# A nanobody against a DUF2917 family protein

Our target is a DUF2917 family protein from Betaproteobacteria, possibly a single domain of it. The site is made mostly of beta strands, with a few loop residues alongside.

Target sequence: MSTCREMTLRDGEILSLSHARGREITVLAGRLWITEEASNDDVWLEAGQHANLSGDGLAVIESVGASCVEIH

Starting nanobody: QVQLVESGGGLAQAGGSLRLSCAASGRISSTYLMAWFRQPPGKEREFVAAGSLSGDRTYYADSVKGRFTISRDNAKNTVYLQMNSLKPEDTAVYYCAAAEFAIVSRPEYYDYWGQGTQVTVSS

The predicted pose of the binder on its target:
């Protein structure tokens, strides 16, 4: 965490993205729970994993524990 | 460019209610995250509540859960904060903010800010 240069989330912090389609979320450290508006599917990401976002609404990314996140 | 204008602040008694409005204009999408922050006297700006104009997800600081409700009117691009059971600790300048990309509770991620509206709650 101390070497994270992208985006550091504390436990329970929420990252919100409008216009999420085409974005990629990569977890460099920690764990994320991702949901998109108008979707019933939840996505859990752990360190080293990524997900591509596909919705036109708001994407909500919750940190479980401290995490380091890259968004492309 | 987005412009935000708050209204509805004023003086209230403890236990009372106020309703704040934030009217948004310019090139704003209904998927923007809209948030309320407040700055109590002598303290840093702190998160109060957030939601999108189009979405049904809302977020609240623990200190206001159950007392404050964020709502919206998409036809007017307006977000509201209904403040019930007011306490003297709620005294602050309340700011409306908007972002396409934000850590919800952190003010430095919000691109657009209103001028603020004073809320004063007396005992």
């Amino acid at each position: 965490m101390s070497t994270c240069r992208e985006m550091t989330l504390r436990d329970g912090e929420i990252l919100s993205l409008s216009h999420a389609r085409g974005r990629e979320i990569t977890v460099l450290a920690g764990r994320l729970w991702i949901t998109e508006e108008a979707s019933n599917d939840d996505v859990w990401l752990e360190a080293g994993q990524h997900a591509n976002l596909s919705g036109d609404g708001l994407a909500v990314i919750e940190s479980v524990g401290a995490s380091c996140v890259e968004i492309h | 460019q987005v412009q935000l204008v708050e209204s509805g602040g004023g003086l209230a008694q403890a236990g009372g209610s106020l309703r704040l409005s934030c009217a948004a204009s310019g090139r704003i999408s209904s998927t923007y995250l809209m948030a309320w922050f407040r700055q109590p006297p002598g303290k840093e700006r702190e998160f109060v509540a957030a939601g999108s104009l189009s979405g049904d997800r809302t977020y609240y600081a623990d200190s206001v859960k159950g007392r404050f409700t964020i709502s919206r009117d998409n036809a007017k691009n307006t977000v509201y904060l209904q403040m019930n059971s007011l306490k003297p600790e709620d005294t602050a300048v309340y700011y409306c903010a908007a972002a396409e990309f934000a850590i919800v509770s952190r003010p430095e991620y919000y691109d657009y800010w209103g001028q603020g509206t004073q809320v004063t709650v007396s005992s």

Every structure and every effect on binding here comes from computation, not experiment. Numbering runs sequentially along each chain, without an antibody scheme.

At the outset, the binder's CDR3 pairs like a strand with the backbone of target I14, S16 and S18. Each candidate makes replacements in the parent, the best binder so far.

## G55->H + R57->H + F101->P

In CDR2, G55 grazes target E37, while R57 hydrogen-bonds to target T35 and touches V60. In CDR3, F101 rests on target M7, L15, L17 and I71. In this variant, predicted recognition is poorer. H55 bonds to target E37, but P101 loses M7, and binder E100 loses its bonds to target S18. Proline may distort the paired backbone.

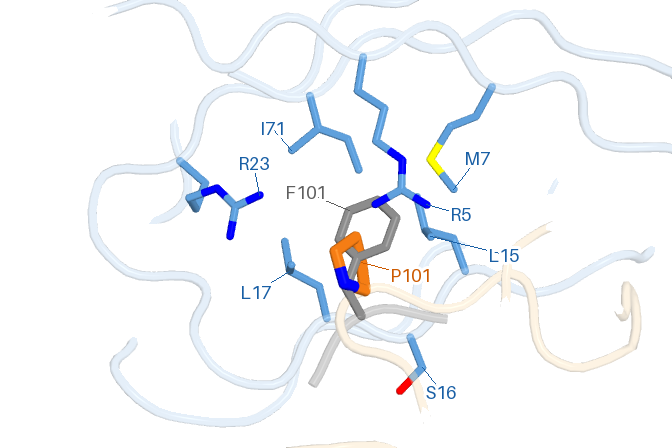
F101->P near target M7, L15 and L17, with the old side chain gray, the new one orange and target residues blue. In every panel, a dashed line is a polar contact in that particular model; the text counts only contacts that most of the models share.

## F101->I + I103->S + R106->T

Alongside F101, we change I103, which covers target M7, L9 and E13, and R106, which bonds to target T8 and E13. The computed verdict is far weaker binding. No reliable pose emerges, so lost hydrophobic cover and charge pairing are only plausible causes.

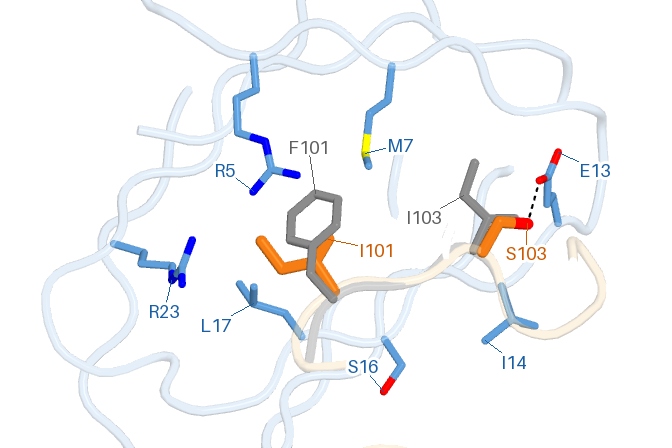
F101->I + I103->S near target M7, E13 and L17.

## S29->G + T31->S + S54->V

In CDR1, S29 brushes target H19 and T31 touches target G57; in CDR2, S54 skims target E37. Predicted affinity stays about the same. G29 makes no lasting contact, and S31 gains a backbone hydrogen bond to target S18. These small changes may balance, and we keep the parent.

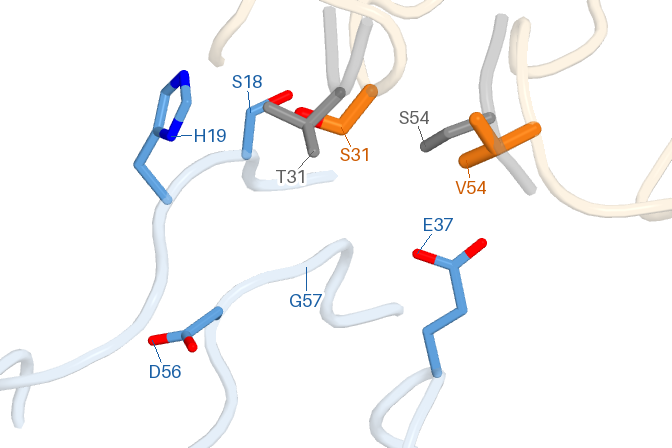
T31->S + S54->V near target S18, E37 and G57.

## S29->M + F101->Y + I103->F

S29 lies near target H19, while F101 and I103 share target M7. If you make these replacements, predicted binding drops sharply. The complex cannot be modelled confidently; perhaps the larger side chains overfill the hydrophobic patch.

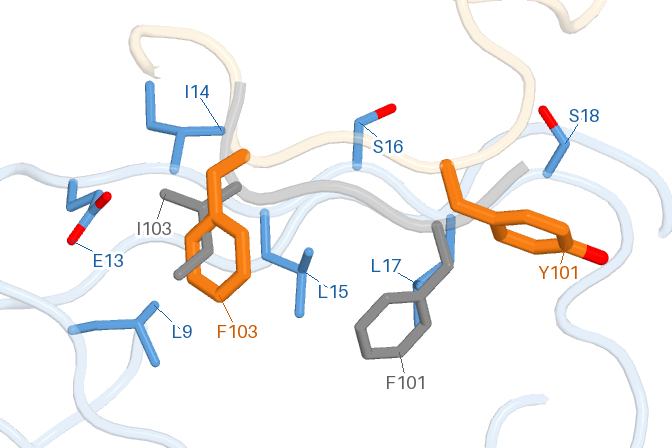
F101->Y + I103->F near target L9, L15 and L17.

## S29->D

This time we change only S29, which scarcely reaches target H19. Predicted affinity after S29->D improves. D29 hydrogen-bonds to that histidine, and binder S54 gains a bond to target E37. A carboxylate is a good acceptor for histidine, which likely explains the gain. This becomes the parent.

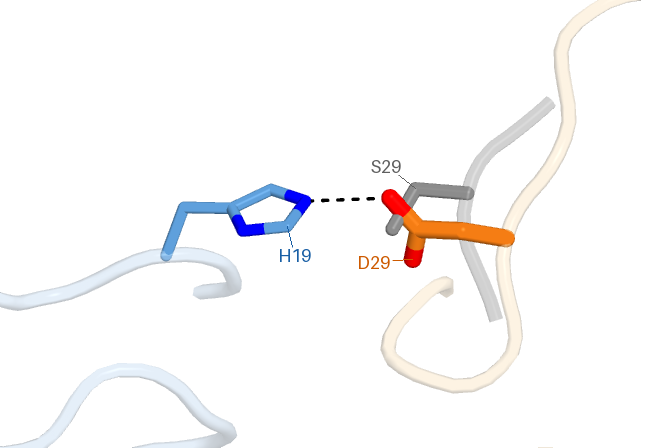
S29->D beside target H19.

## S52->A + R57->I + F101->W

S52, in CDR2, grazes target E37 and L58; R57 meets target T35 and V60; F101 covers the hydrophobic patch. Modelled recognition in this variant is poorer. A52 touches target L58, I57 loses the T35 bond, and W101 reaches target R5 but leaves I71. Either loss could matter.

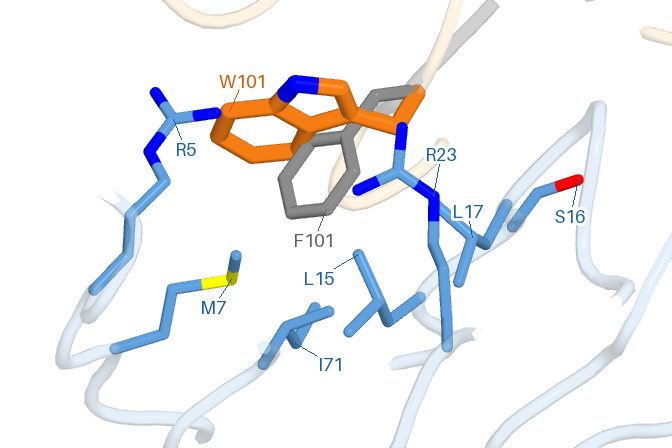
F101->W near target R5, M7 and I71.

## Y32->W + S52->T + Y109->W

Y32, in CDR1, skims target S18; S52 lies near target L58; Y109, in CDR3, leans on target M7. The computed verdict is improved binding. T52 now rests on L58, W109 keeps M7, and binder F101 reaches target R23, although hydrogen bonds to target E37 and T35 disappear. Better packing may outweigh them, but we cannot credit one replacement. All three carry forward.

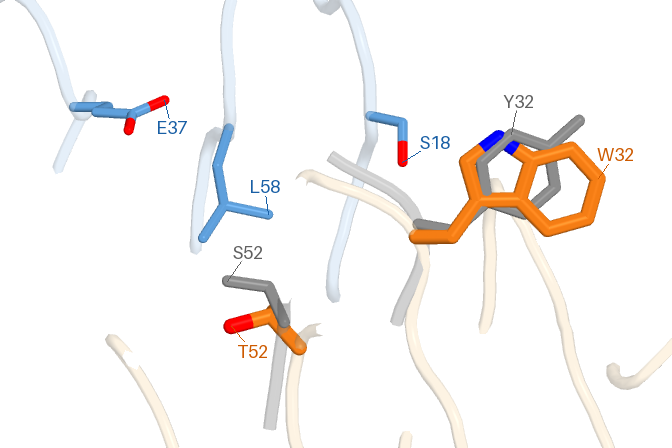
Y32->W + S52->T near target S18, E37 and L58.

## T31->S + T52->R + V104->I

T31 now bonds to target S18 and touches G57 and L58. T52 also meets L58, and V104, in CDR3, pairs with target I14. Predicted affinity falls steeply. R52 bonds to target S16, and S31 to target H19, which binder D29 releases. Since T31->S was tolerated earlier, crowding by R52 or I104 around S16 seems likelier.

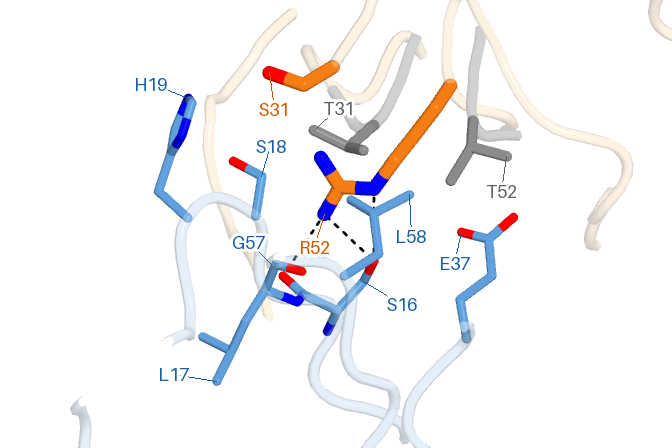
T31->S + T52->R near target S16, S18 and H19.

## W32->Y + E100->D + W109->Y

We restore the tyrosines near target S18 and M7, and shorten E100, which holds S18 from CDR3. If you do this, expected binding goes down. D100 keeps only the backbone pairing, and binder F101 loses target R23. Shorter reach, smaller rings or both could be responsible.

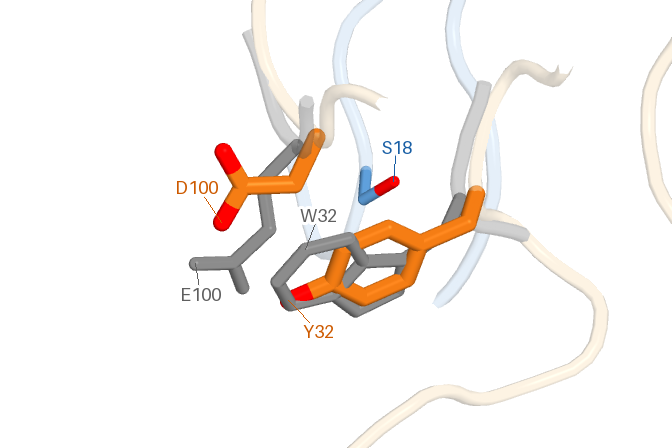
W32->Y + E100->D beside target S18.

## T52->K + F101->L + V104->E

T52 touches target L58, F101 spans the patch, and V104 lies against target I14. Predicted affinity afterward is greatly reduced. K52 forms a salt bridge with target E37 and E104 bonds to target S16, but L101 loses target M7, R23 and I71. The polar gains apparently cannot repay the lost packing.

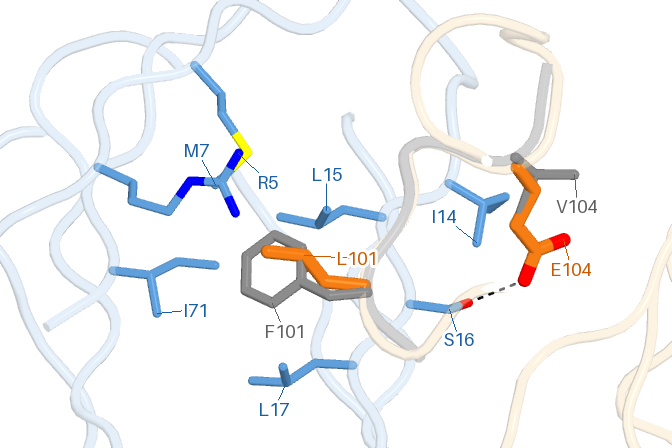
F101->L + V104->E near target I14, L15, S16 and L17.

## M34->I + T52->Y + S105->T

M34, in CDR1, has no stable target contact; T52 meets target L58; S105, in CDR3, brushes target E13. In this variant, predicted recognition is better. Y52 keeps L58 and hydrogen-bonds to target S16, which binder L33 now touches. Binder D56 also no longer sits near the like charge of target E37. Tyrosine's ring and hydroxyl plausibly suit this mixed surface, though its effect is not isolated. This is our new parent.

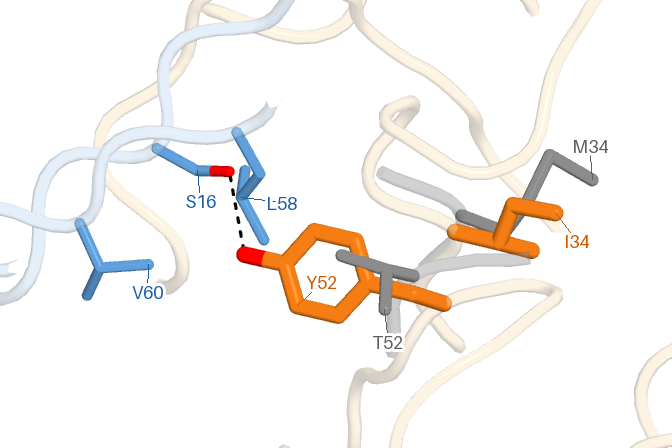
M34->I + T52->Y with target S16, L58 and V60.

## D29->E + T31->P + A102->I

D29 bonds to target H19, T31 to target S18, and A102, in CDR3, to the backbone of target S16. The computed verdict is much weaker binding. There is no trustworthy pose to inspect. Proline might disturb CDR1, or isoleucine might obstruct the strand pairing.

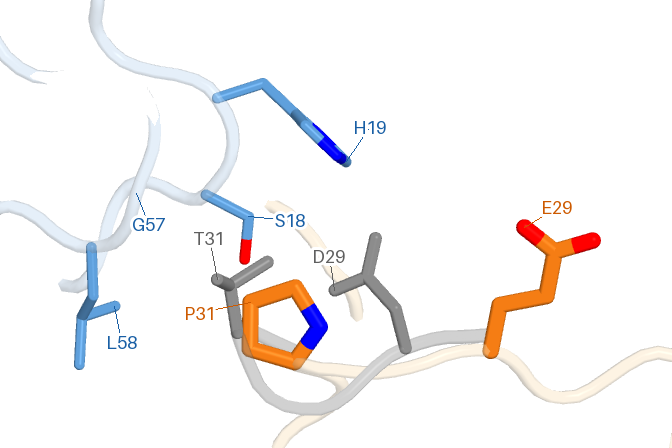
D29->E + T31->P near target S18 and H19.

## D56->S

Binder D56, in CDR2, has no persistent partner. Predicted affinity for D56->S is essentially unchanged. S56 hydrogen-bonds to target E37, but perhaps merely displaces a bond to water. The parent stays.

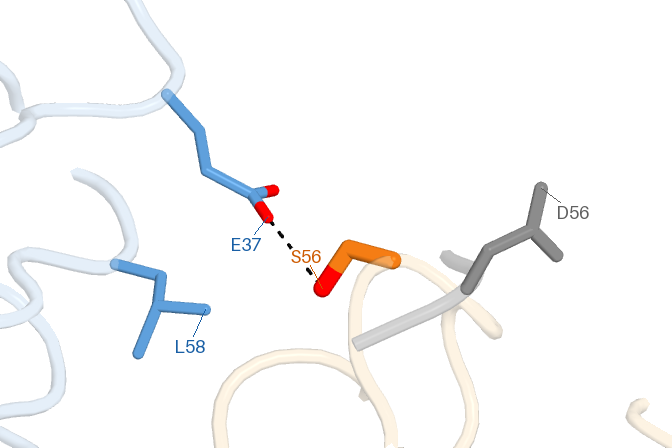
D56->S near target E37 and L58.

## Y52->V + A102->F + T105->N

Y52 and A102 both bond to target S16, and T105 grazes target E13. If you replace all three, predicted binding plunges. The binder's placement is uncertain, but valine lacks tyrosine's hydroxyl, and phenylalanine may be too bulky for the paired strand.

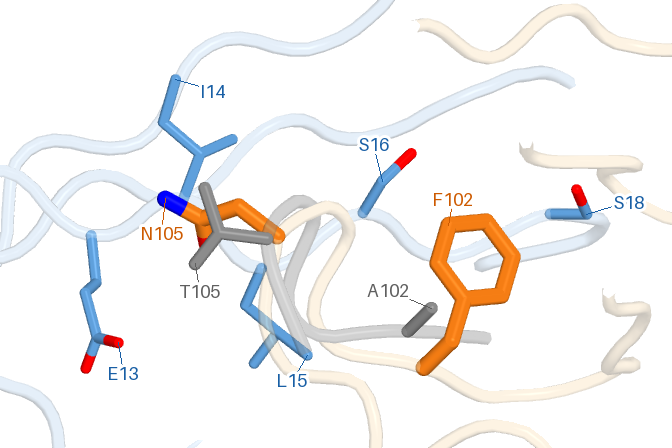
A102->F + T105->N near target E13, I14 and S16.

## Y52->N + Y59->F + W109->Y

Y52 spans target S16 and L58; Y59, in CDR2, touches target I14; W109 covers target M7. Modelled affinity after these replacements is much reduced. N52 keeps L58 but loses S16, and binder D56 again approaches target E37. The other two positions keep their partners, so suspicion falls on 52.

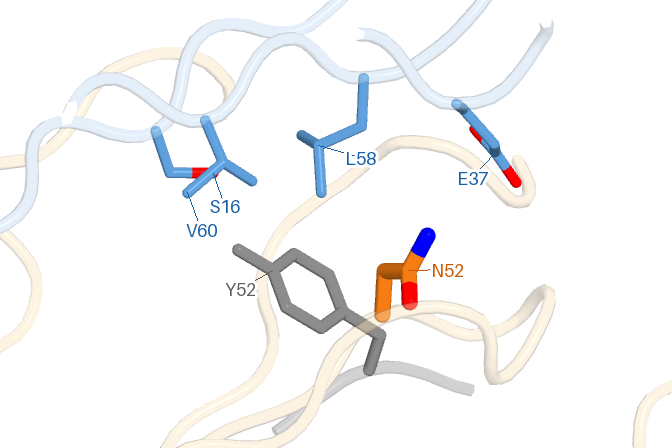
Y52->N near target S16, E37 and L58.

## T31->I + A102->S + R106->K

T31 bonds to target S18, A102 to target S16, and R106 to target T8 and E13. Predicted recognition in this variant is far poorer. I31 loses the side-chain bond to S18, S102 stays paired, and K106 keeps the E13 salt bridge but releases the T8 backbone. The lost hydrogen bonds may explain the drop.

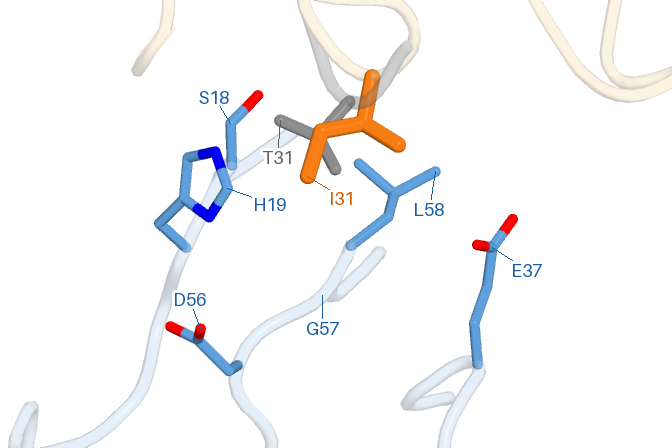
T31->I near target S18, H19, G57 and L58.

## T31->W + Y59->F + F101->L

T31 holds target S18, Y59 meets target I14, and F101 fills the patch. The computed verdict is weaker binding. F59 keeps I14, W31 gives up S18 and reaches target E37, and L101 retains only target L15 and L17. Lost bonding and thinner packing probably both contribute.

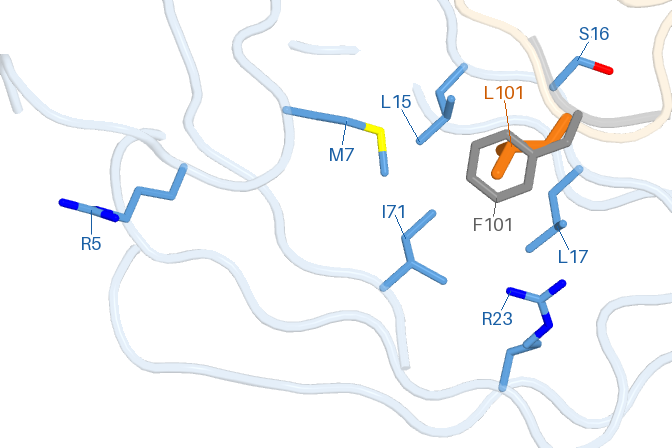
F101->L near target M7, L15, L17 and I71.

## A99->G

A99, in CDR3, only just reaches target S18. Predicted affinity for A99->G stays about level. Glycine is equally peripheral, suggesting the methyl group contributes little. We keep the parent.

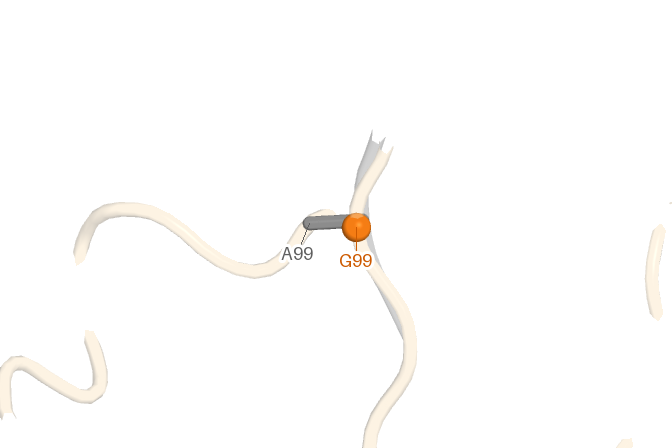
A99->G, with no target residue near enough to draw.

## L33->F + Y52->K + I103->S

L33, in CDR1, and Y52 meet target S16, while I103 covers target M7, L9 and E13. If you make these replacements, expected binding falls a long way. No dependable pose explains why, though serine would offer that hydrophobic surface little.

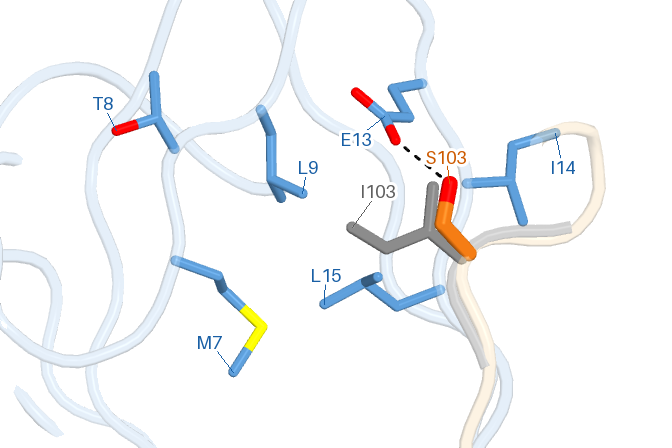
I103->S near target M7, L9 and E13.

## What this target wants

The best design carries S29->D + Y32->W + M34->I + S52->Y + S105->T + Y109->W. It is predicted to bind far better than the start, with a confidently modelled interface.

Final nanobody: QVQLVESGGGLAQAGGSLRLSCAASGRIDSTWLIAWFRQPPGKEREFVAAGYLSGDRTYYADSVKGRFTISRDNAKNTVYLQMNSLKPEDTAVYYCAAAEFAIVTRPEWYDYWGQGTQVTVSS

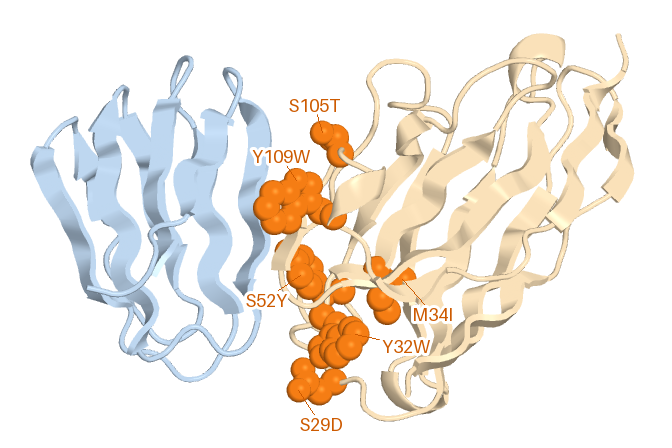
The final complex, with the target pale blue, the binder pale orange and side chains that differ from the start as orange spheres.

The predictions favor a CDR3 whose E100, A102 and V104 pair with the backbone of target S18, S16 and I14. They favor phenylalanine at binder 101 and isoleucine at 103 over the hydrophobic patch, an aromatic ring at 109 against target M7, and arginine at 106 for target T8 and E13.

Around that core, they favor aspartate at binder 29 for target H19, the only gain traced to a single replacement. They also prefer threonine at 31 for target S18, and tyrosine at 52 for target S16 and L58.

They argue against replacing binder F101 or I103, enlarging A102, or putting a positive charge at 52, although each of those warnings comes from combined replacements. And an extra hydrogen bond need not raise predicted affinity, so avoid trading core packing for one.